# Changing a nanobody against RaiA

The target is the ribosome-associated translation inhibitor RaiA from Christiangramia.

Target sequence: MLAQIQFVKIPTSEALTTYTQNKLKKLTDRFEMINSIDVYFKLENDPGGTGKICEIECSIPGTKVFAATSQHYYEHAVKIALAEIEKQLKKRKAVMMAH

Starting nanobody, numbered sequentially along the chain: QVQLVETGGGLVQAGGSLRLSCAASGNIFRFLRMGWFRQAPGKQRELVAAIYSAGDTKYADSVKGRFTISRDNTKGSVYLQMNSLKPEDTAVYYCAATGLGPDGLAYRYWGRGTQVTVSS

All structures and effects on binding described here are computed predictions, not measurements.

## F31->Y

With F31->Y, the predicted interaction is undisturbed. In the nanobody's CDR1, F31 rests against the target's F66, E84 and Q88. Tyrosine keeps F66 and Q88 and adds a hydrogen bond to Q88, but gives up E84. The trade appears even, and the parent sequence stays.

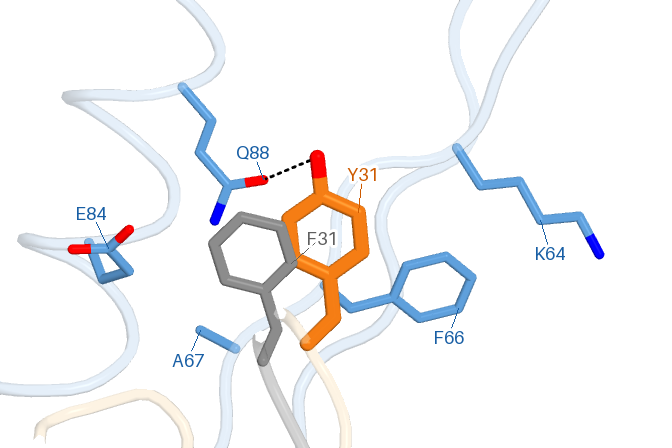
F31->Y near the target's F66, E84 and Q88, with the old side chain in gray, the new one in orange and target residues in blue. The close-ups each come from a single predicted structure, whose polar contacts are dashed; some don't hold up in repeat predictions, and the text doesn't count them.

## I28->W and G99->Y

Predicted binding after I28->W and G99->Y is worse than that of the parent sequence. I28 in CDR1 lies against the target's F66, while G99 in CDR3 grazes its K42 and E55. The variant cannot be placed reliably on the target. Two large rings may crowd the interface, though neither can be blamed individually.

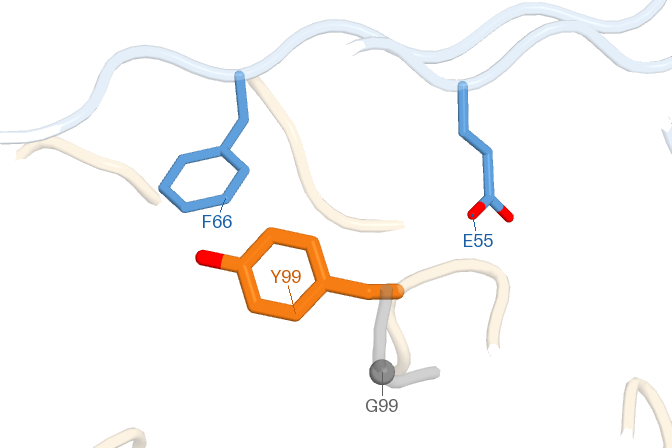
G99->Y beside the target's E55 and F66, with the variant laid onto the earlier pose.

## A54->L

The computed effect of A54->L on binding is neutral. This CDR2 alanine only brushes the target's A68, T69 and I80. Leucine reaches further to meet T69, I80 and E84, and the nanobody's L105 picks up the target's I53. The extra contact brings no evident benefit, so alanine stays.

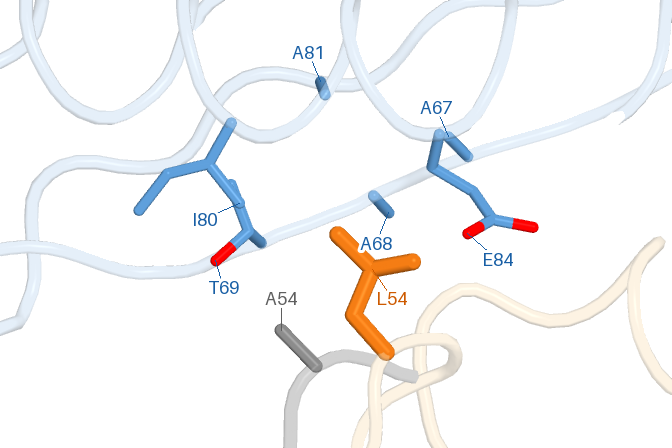
A54->L among the target's A68, T69, I80 and E84.

## F31->M and K58->H

The predicted affinity of the F31->M, K58->H variant probably stays level with the parent sequence. Methionine keeps the target's F66 but lets go of E84 and Q88. In CDR2, K58's salt bridge to the target's E44 gives way to a histidine hydrogen bond with D46. Neither the ring nor that bridge looks essential, and the pair is not kept.

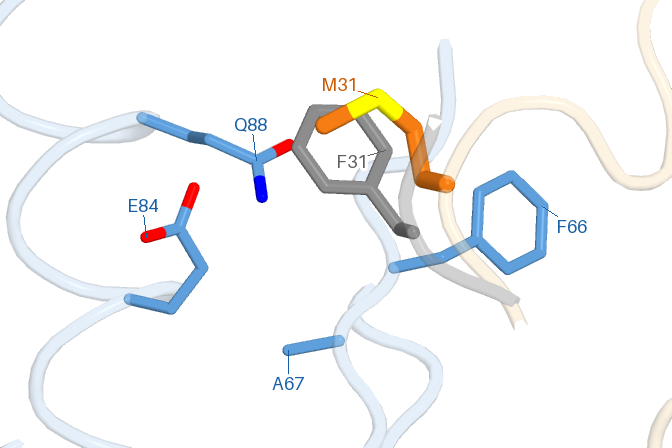
F31->M beside the target's F66, E84 and Q88.

## L100->I and P102->E

The nanobody bearing L100->I and P102->E is predicted to stick to the target worse than the parent sequence. In CDR3, L100 touches the target's E55 and F66, and P102 sits on its Y40. The variant has no dependable docked position. Branching next to the backbone might spoil the fit at 100, or glutamate might be a poor substitute for proline against an aromatic ring.

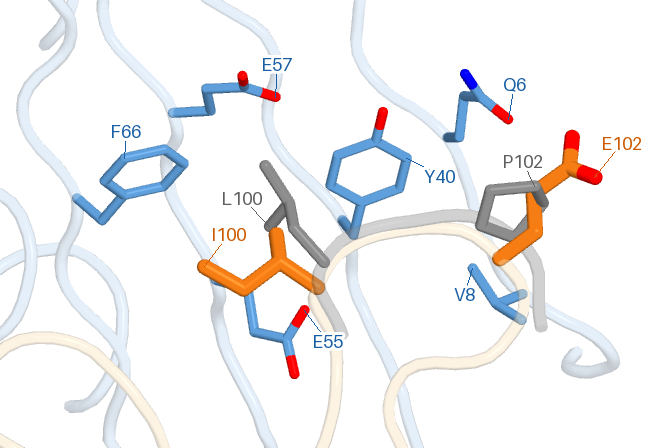
L100->I and P102->E near the target's Y40, E55, E57 and F66.

## D56->N

The nanobody bearing D56->N is expected to engage the target as tightly as the parent sequence does. D56 in CDR2 hydrogen-bonds to the target's T69 and the backbone of S70, whereas asparagine merely skims S70. Those bonds seem to be worth little, perhaps because water can replace them. The change is not carried forward.

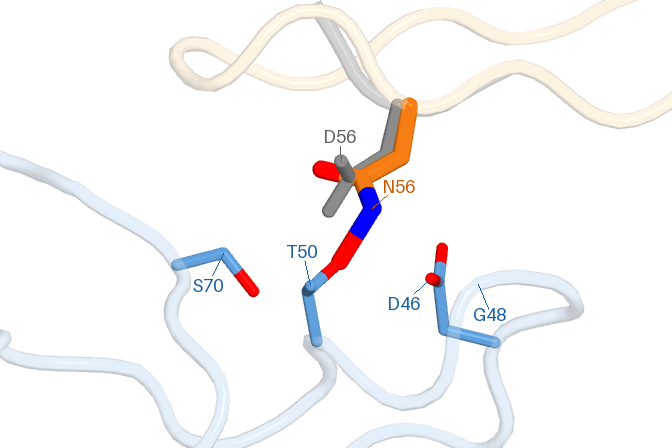
D56->N near the target's D46, T50 and S70, with the old nanobody laid onto the new pose.

## F31->L

F31->L leaves the modelled interaction intact. Leucine makes no lasting contact with the target, but its CDR1 neighbors step in: R30 meets the target's F66 and forms a salt bridge with E57, while L32 reaches E55. The loop seems able to compensate for the missing ring. The parent sequence keeps F31.

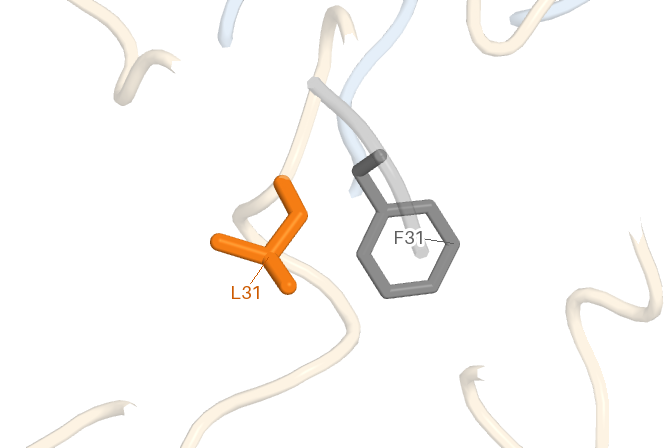
F31->L with the old nanobody laid onto the new pose and no target residue close enough to draw.

## S53->Y

Predicted binding after S53->Y is on par with that of the parent sequence. The CDR2 serine hydrogen-bonds to the backbone of the target's A68, and tyrosine leans against that residue instead. A polar contact and a packing contact appear interchangeable here, and serine stays.

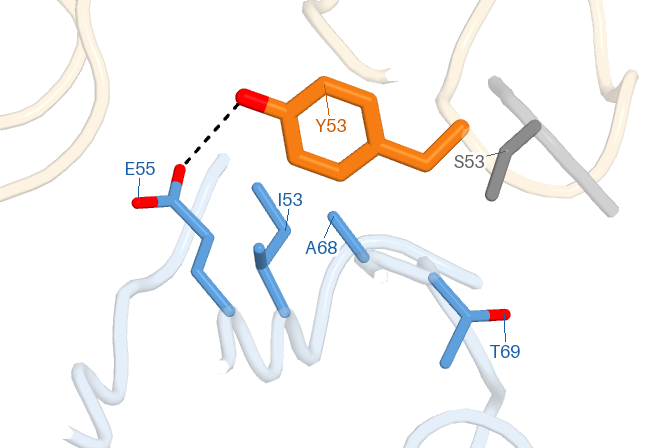
S53->Y near the target's I53, E55, A68 and T69.

## D103->G

The effect of D103->G on predicted binding is favorable. Neither residue holds a steady contact with the target from this CDR3 position, so contacts do not explain the gain. Glycine may let the loop turn more easily, or shedding a negative charge may help near a surface carrying the target's E44 and E55. This variant becomes the parent sequence.

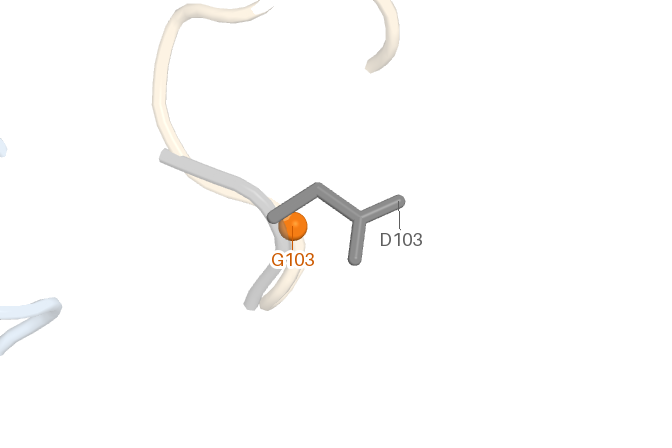
D103->G, with no target residue close enough to draw.

## D56->T and G99->K

The D56->T, G99->K variant's computed affinity probably matches that of the parent sequence. D56 now only grazes the target's T50 and S70, while threonine hydrogen-bonds to T69 and Q71. Lysine at 99 just brushes the target's K42, with no salt bridge to E55. In CDR1, F31 leaves the target's F66 as R30 takes it up, and L32 gains E55 and A68. The rearrangement earns nothing overall and is not kept.

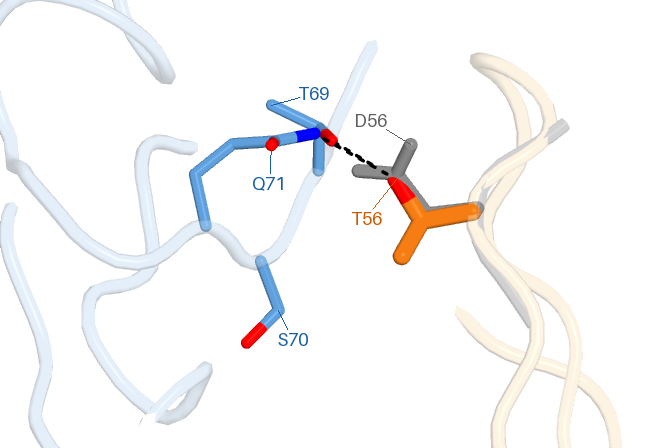
D56->T beside the target's T69, S70 and Q71, with the old nanobody laid onto the new pose.

## R33->S

The nanobody bearing R33->S is predicted to hold the target less well than the parent sequence. R33 in CDR1 forms a salt bridge with the target's E44. Serine is short and uncharged, and only skims A68. The nanobody's Y52 and D56 gain the target's T69, while Y52 loses I53. The missing charge pair is the likeliest cause, and arginine stays.

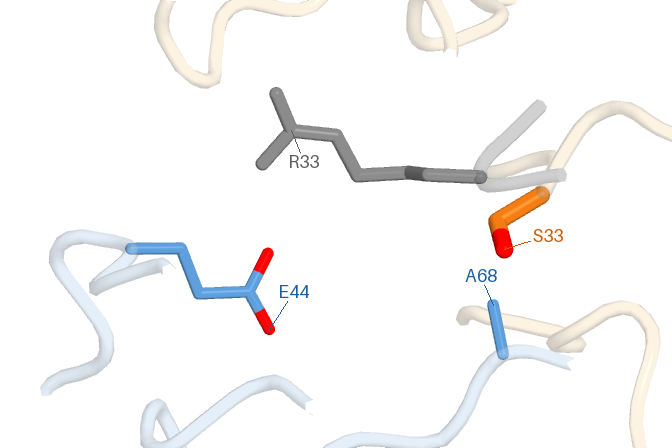
R33->S near the target's E44 and A68.

## G104->W

The nanobody bearing G104->W is expected to engage the target less tightly than the parent sequence does. G104 in CDR3 hydrogen-bonds through its backbone to the target's K42. With tryptophan, no trustworthy binding arrangement emerges. The ring may lack room, or the loop may need backbone angles that glycine adopts most easily.

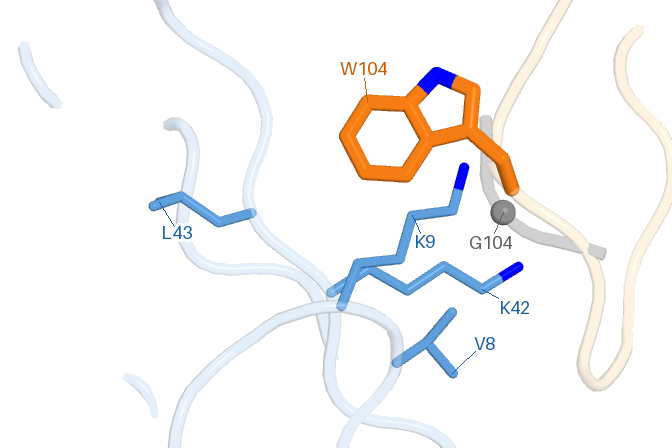
G104->W near the target's V8, K9, K42 and L43.

## Y52->F

With Y52->F, the predicted interaction is essentially unchanged. Y52 in CDR2 hydrogen-bonds to the target's E44 and lies against I53 and S70. Phenylalanine lacks the hydroxyl and settles against T69 and S70. Unlike R33's salt bridge, this link to the target's E44 looks dispensable in the current pose. The parent sequence keeps tyrosine.

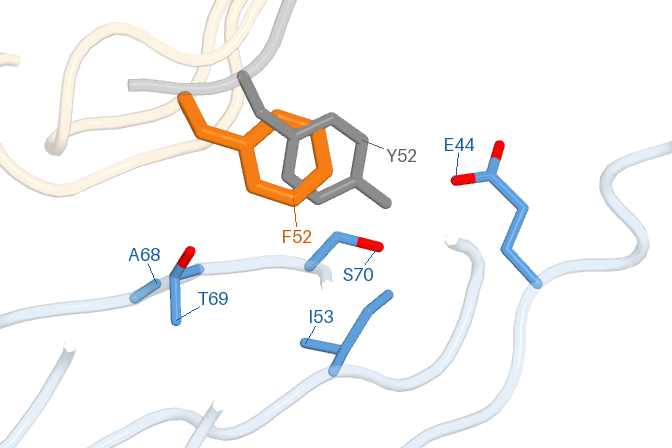
Y52->F among the target's E44, I53, T69 and S70.

## L32->V and D56->S

Predicted binding after L32->V and D56->S is far better than that of the parent sequence, and the pose shifts. L32 in CDR1 has no stable contact, but valine nestles against the target's I53, A68, T69 and S70. Serine at 56 gives up aspartate's light touch on the target's T50 and S70.

Elsewhere, the nanobody's N27 hydrogen-bonds to the target's Q88, and F29 meets E84 and makes a backbone-to-backbone hydrogen bond with A68. F31 releases the target's F66, and Y52 releases I53 and S70. Smaller side chains may let CDR1 seat closer to the target's strand, but neither change is tested alone, so they share the credit. Both enter the parent sequence.

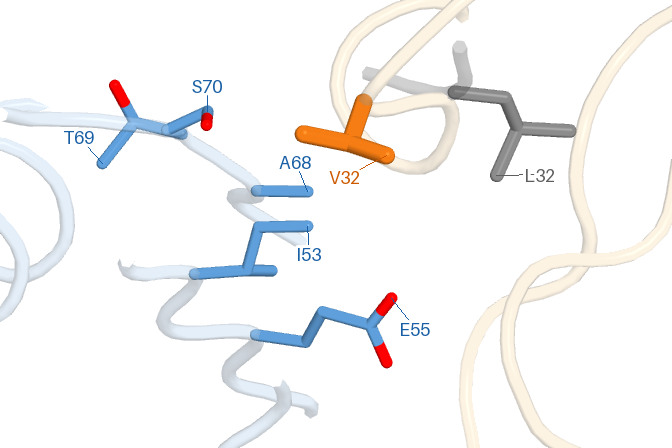
L32->V among the target's I53, A68, T69 and S70.

## T98->P

The computed effect of T98->P on binding is beneficial. Neither threonine nor proline keeps in touch with the target from this early CDR3 position, and the nanobody's Y52 even loses its packing against the target's E44. Contacts offer no explanation, though proline's restricted backbone could hold the loop in a useful shape. The change is carried forward.

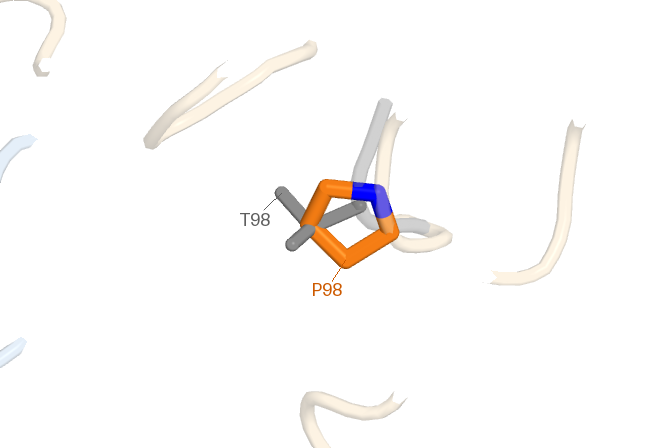
T98->P, with no target residue close enough to draw.

## R30->A

The R30->A variant's predicted affinity sinks far below the parent sequence. R30 in CDR1 now lies against the target's F66, which alanine does not reach. The nanobody's N27 also loses F66, and V32 loses S70. R33 and Y52 gain packing against the target's E44, and Y52 against D46, but Y52's hydrogen bond to E44 breaks. Arginine's long, flat-tipped side chain suits an aromatic ring and may brace the whole loop, so it stays.

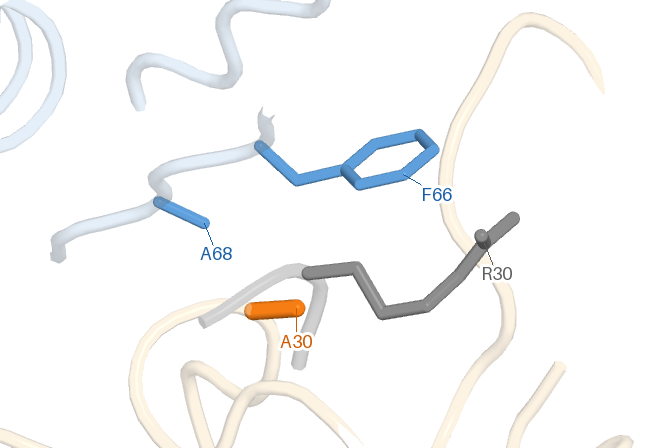
R30->A beside the target's F66 and A68.

## L100->P

The nanobody bearing L100->P is predicted to stick to the target far worse than the parent sequence. Leucine spans the target's Y40, E55 and F66, while proline keeps only F66. G99's backbone hydrogen bond to the target's K42 disappears, as does K58's salt bridge to D46, and Y52 trades its bond to E44 for contact with D46 and P47. Proline probably both shortens the reach and distorts CDR3. The earlier variant containing isoleucine also fits a need for leucine's shape.

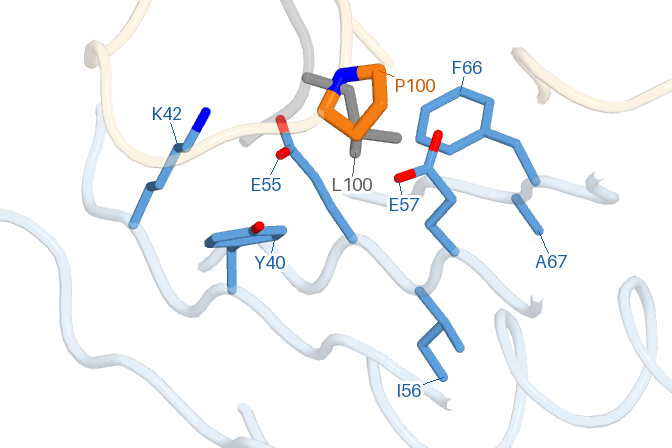
L100->P among the target's Y40, K42, E55 and F66.

## G104->Y

The nanobody bearing G104->Y is expected to engage the target far less tightly than the parent sequence does. Glycine now only brushes the target's K42, and tyrosine only brushes L43. Further away, the nanobody's N27 loses the target's F66, V32 loses S70 and Y52 loses its bond to E44. New contacts from Y52 to the target's D46 and from S53 to T69 and S70 do not compensate. As with tryptophan, a bulky ring seems to disrupt how the loop sits, and glycine stays.

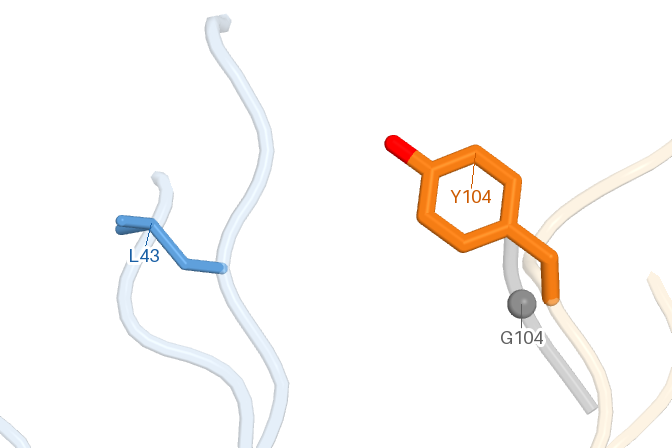
G104->Y beside the target's L43.

## The final design

The best design carries L32->V, D56->S, T98->P and D103->G. It is predicted to bind far better than the starting nanobody, with a confidently modelled interface.

Final sequence: QVQLVETGGGLVQAGGSLRLSCAASGNIFRFVRMGWFRQAPGKQRELVAAIYSAGSTKYADSVKGRFTISRDNTKGSVYLQMNSLKPEDTAVYYCAAPGLGPGGLAYRYWGRGTQVTVSS

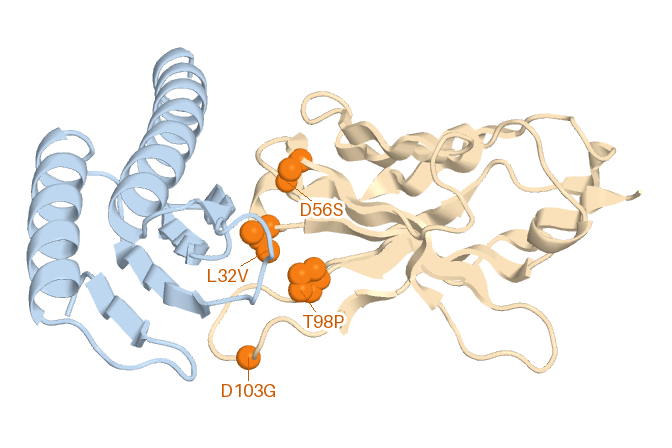
The final complex, with the target in pale blue, the nanobody in pale orange and the changed side chains as orange spheres.

## What RaiA wants from a binder

The predictions favor covering the target's strands around Y40, K42, I53, E55, F66 and A68. In CDR1, that means a long side chain like R30 against the target's F66, compact V32 against I53 and A68 through S70, and positively charged R33 for E44. The nanobody's F29 and S53 bond to the target's A68 backbone, while N27 and F29 reach the helix at Q88 and E84. Y52 and K58 add polar links to the target's E44 and D46.

In CDR3, they favor leucine at 100 across the target's Y40, E55 and F66, with P102 on Y40 and L105 against K42, E44 and I53. The backbones of G99, G101 and G103 hydrogen-bond to the target's K42. Loop shape appears to matter too, since proline at 98 and glycine at 103 each help without adding a contact when introduced.

Nanobody positions 31, 52, 53, 54 and 58 tolerate the changes tried, though only in the earlier pose, and the favored serine at 56 comes paired with V32. The predictions argue against shortening R30 or R33, putting proline at 100 or placing a large ring at 104, and against the pairs I28->W with G99->Y and L100->I with P102->E.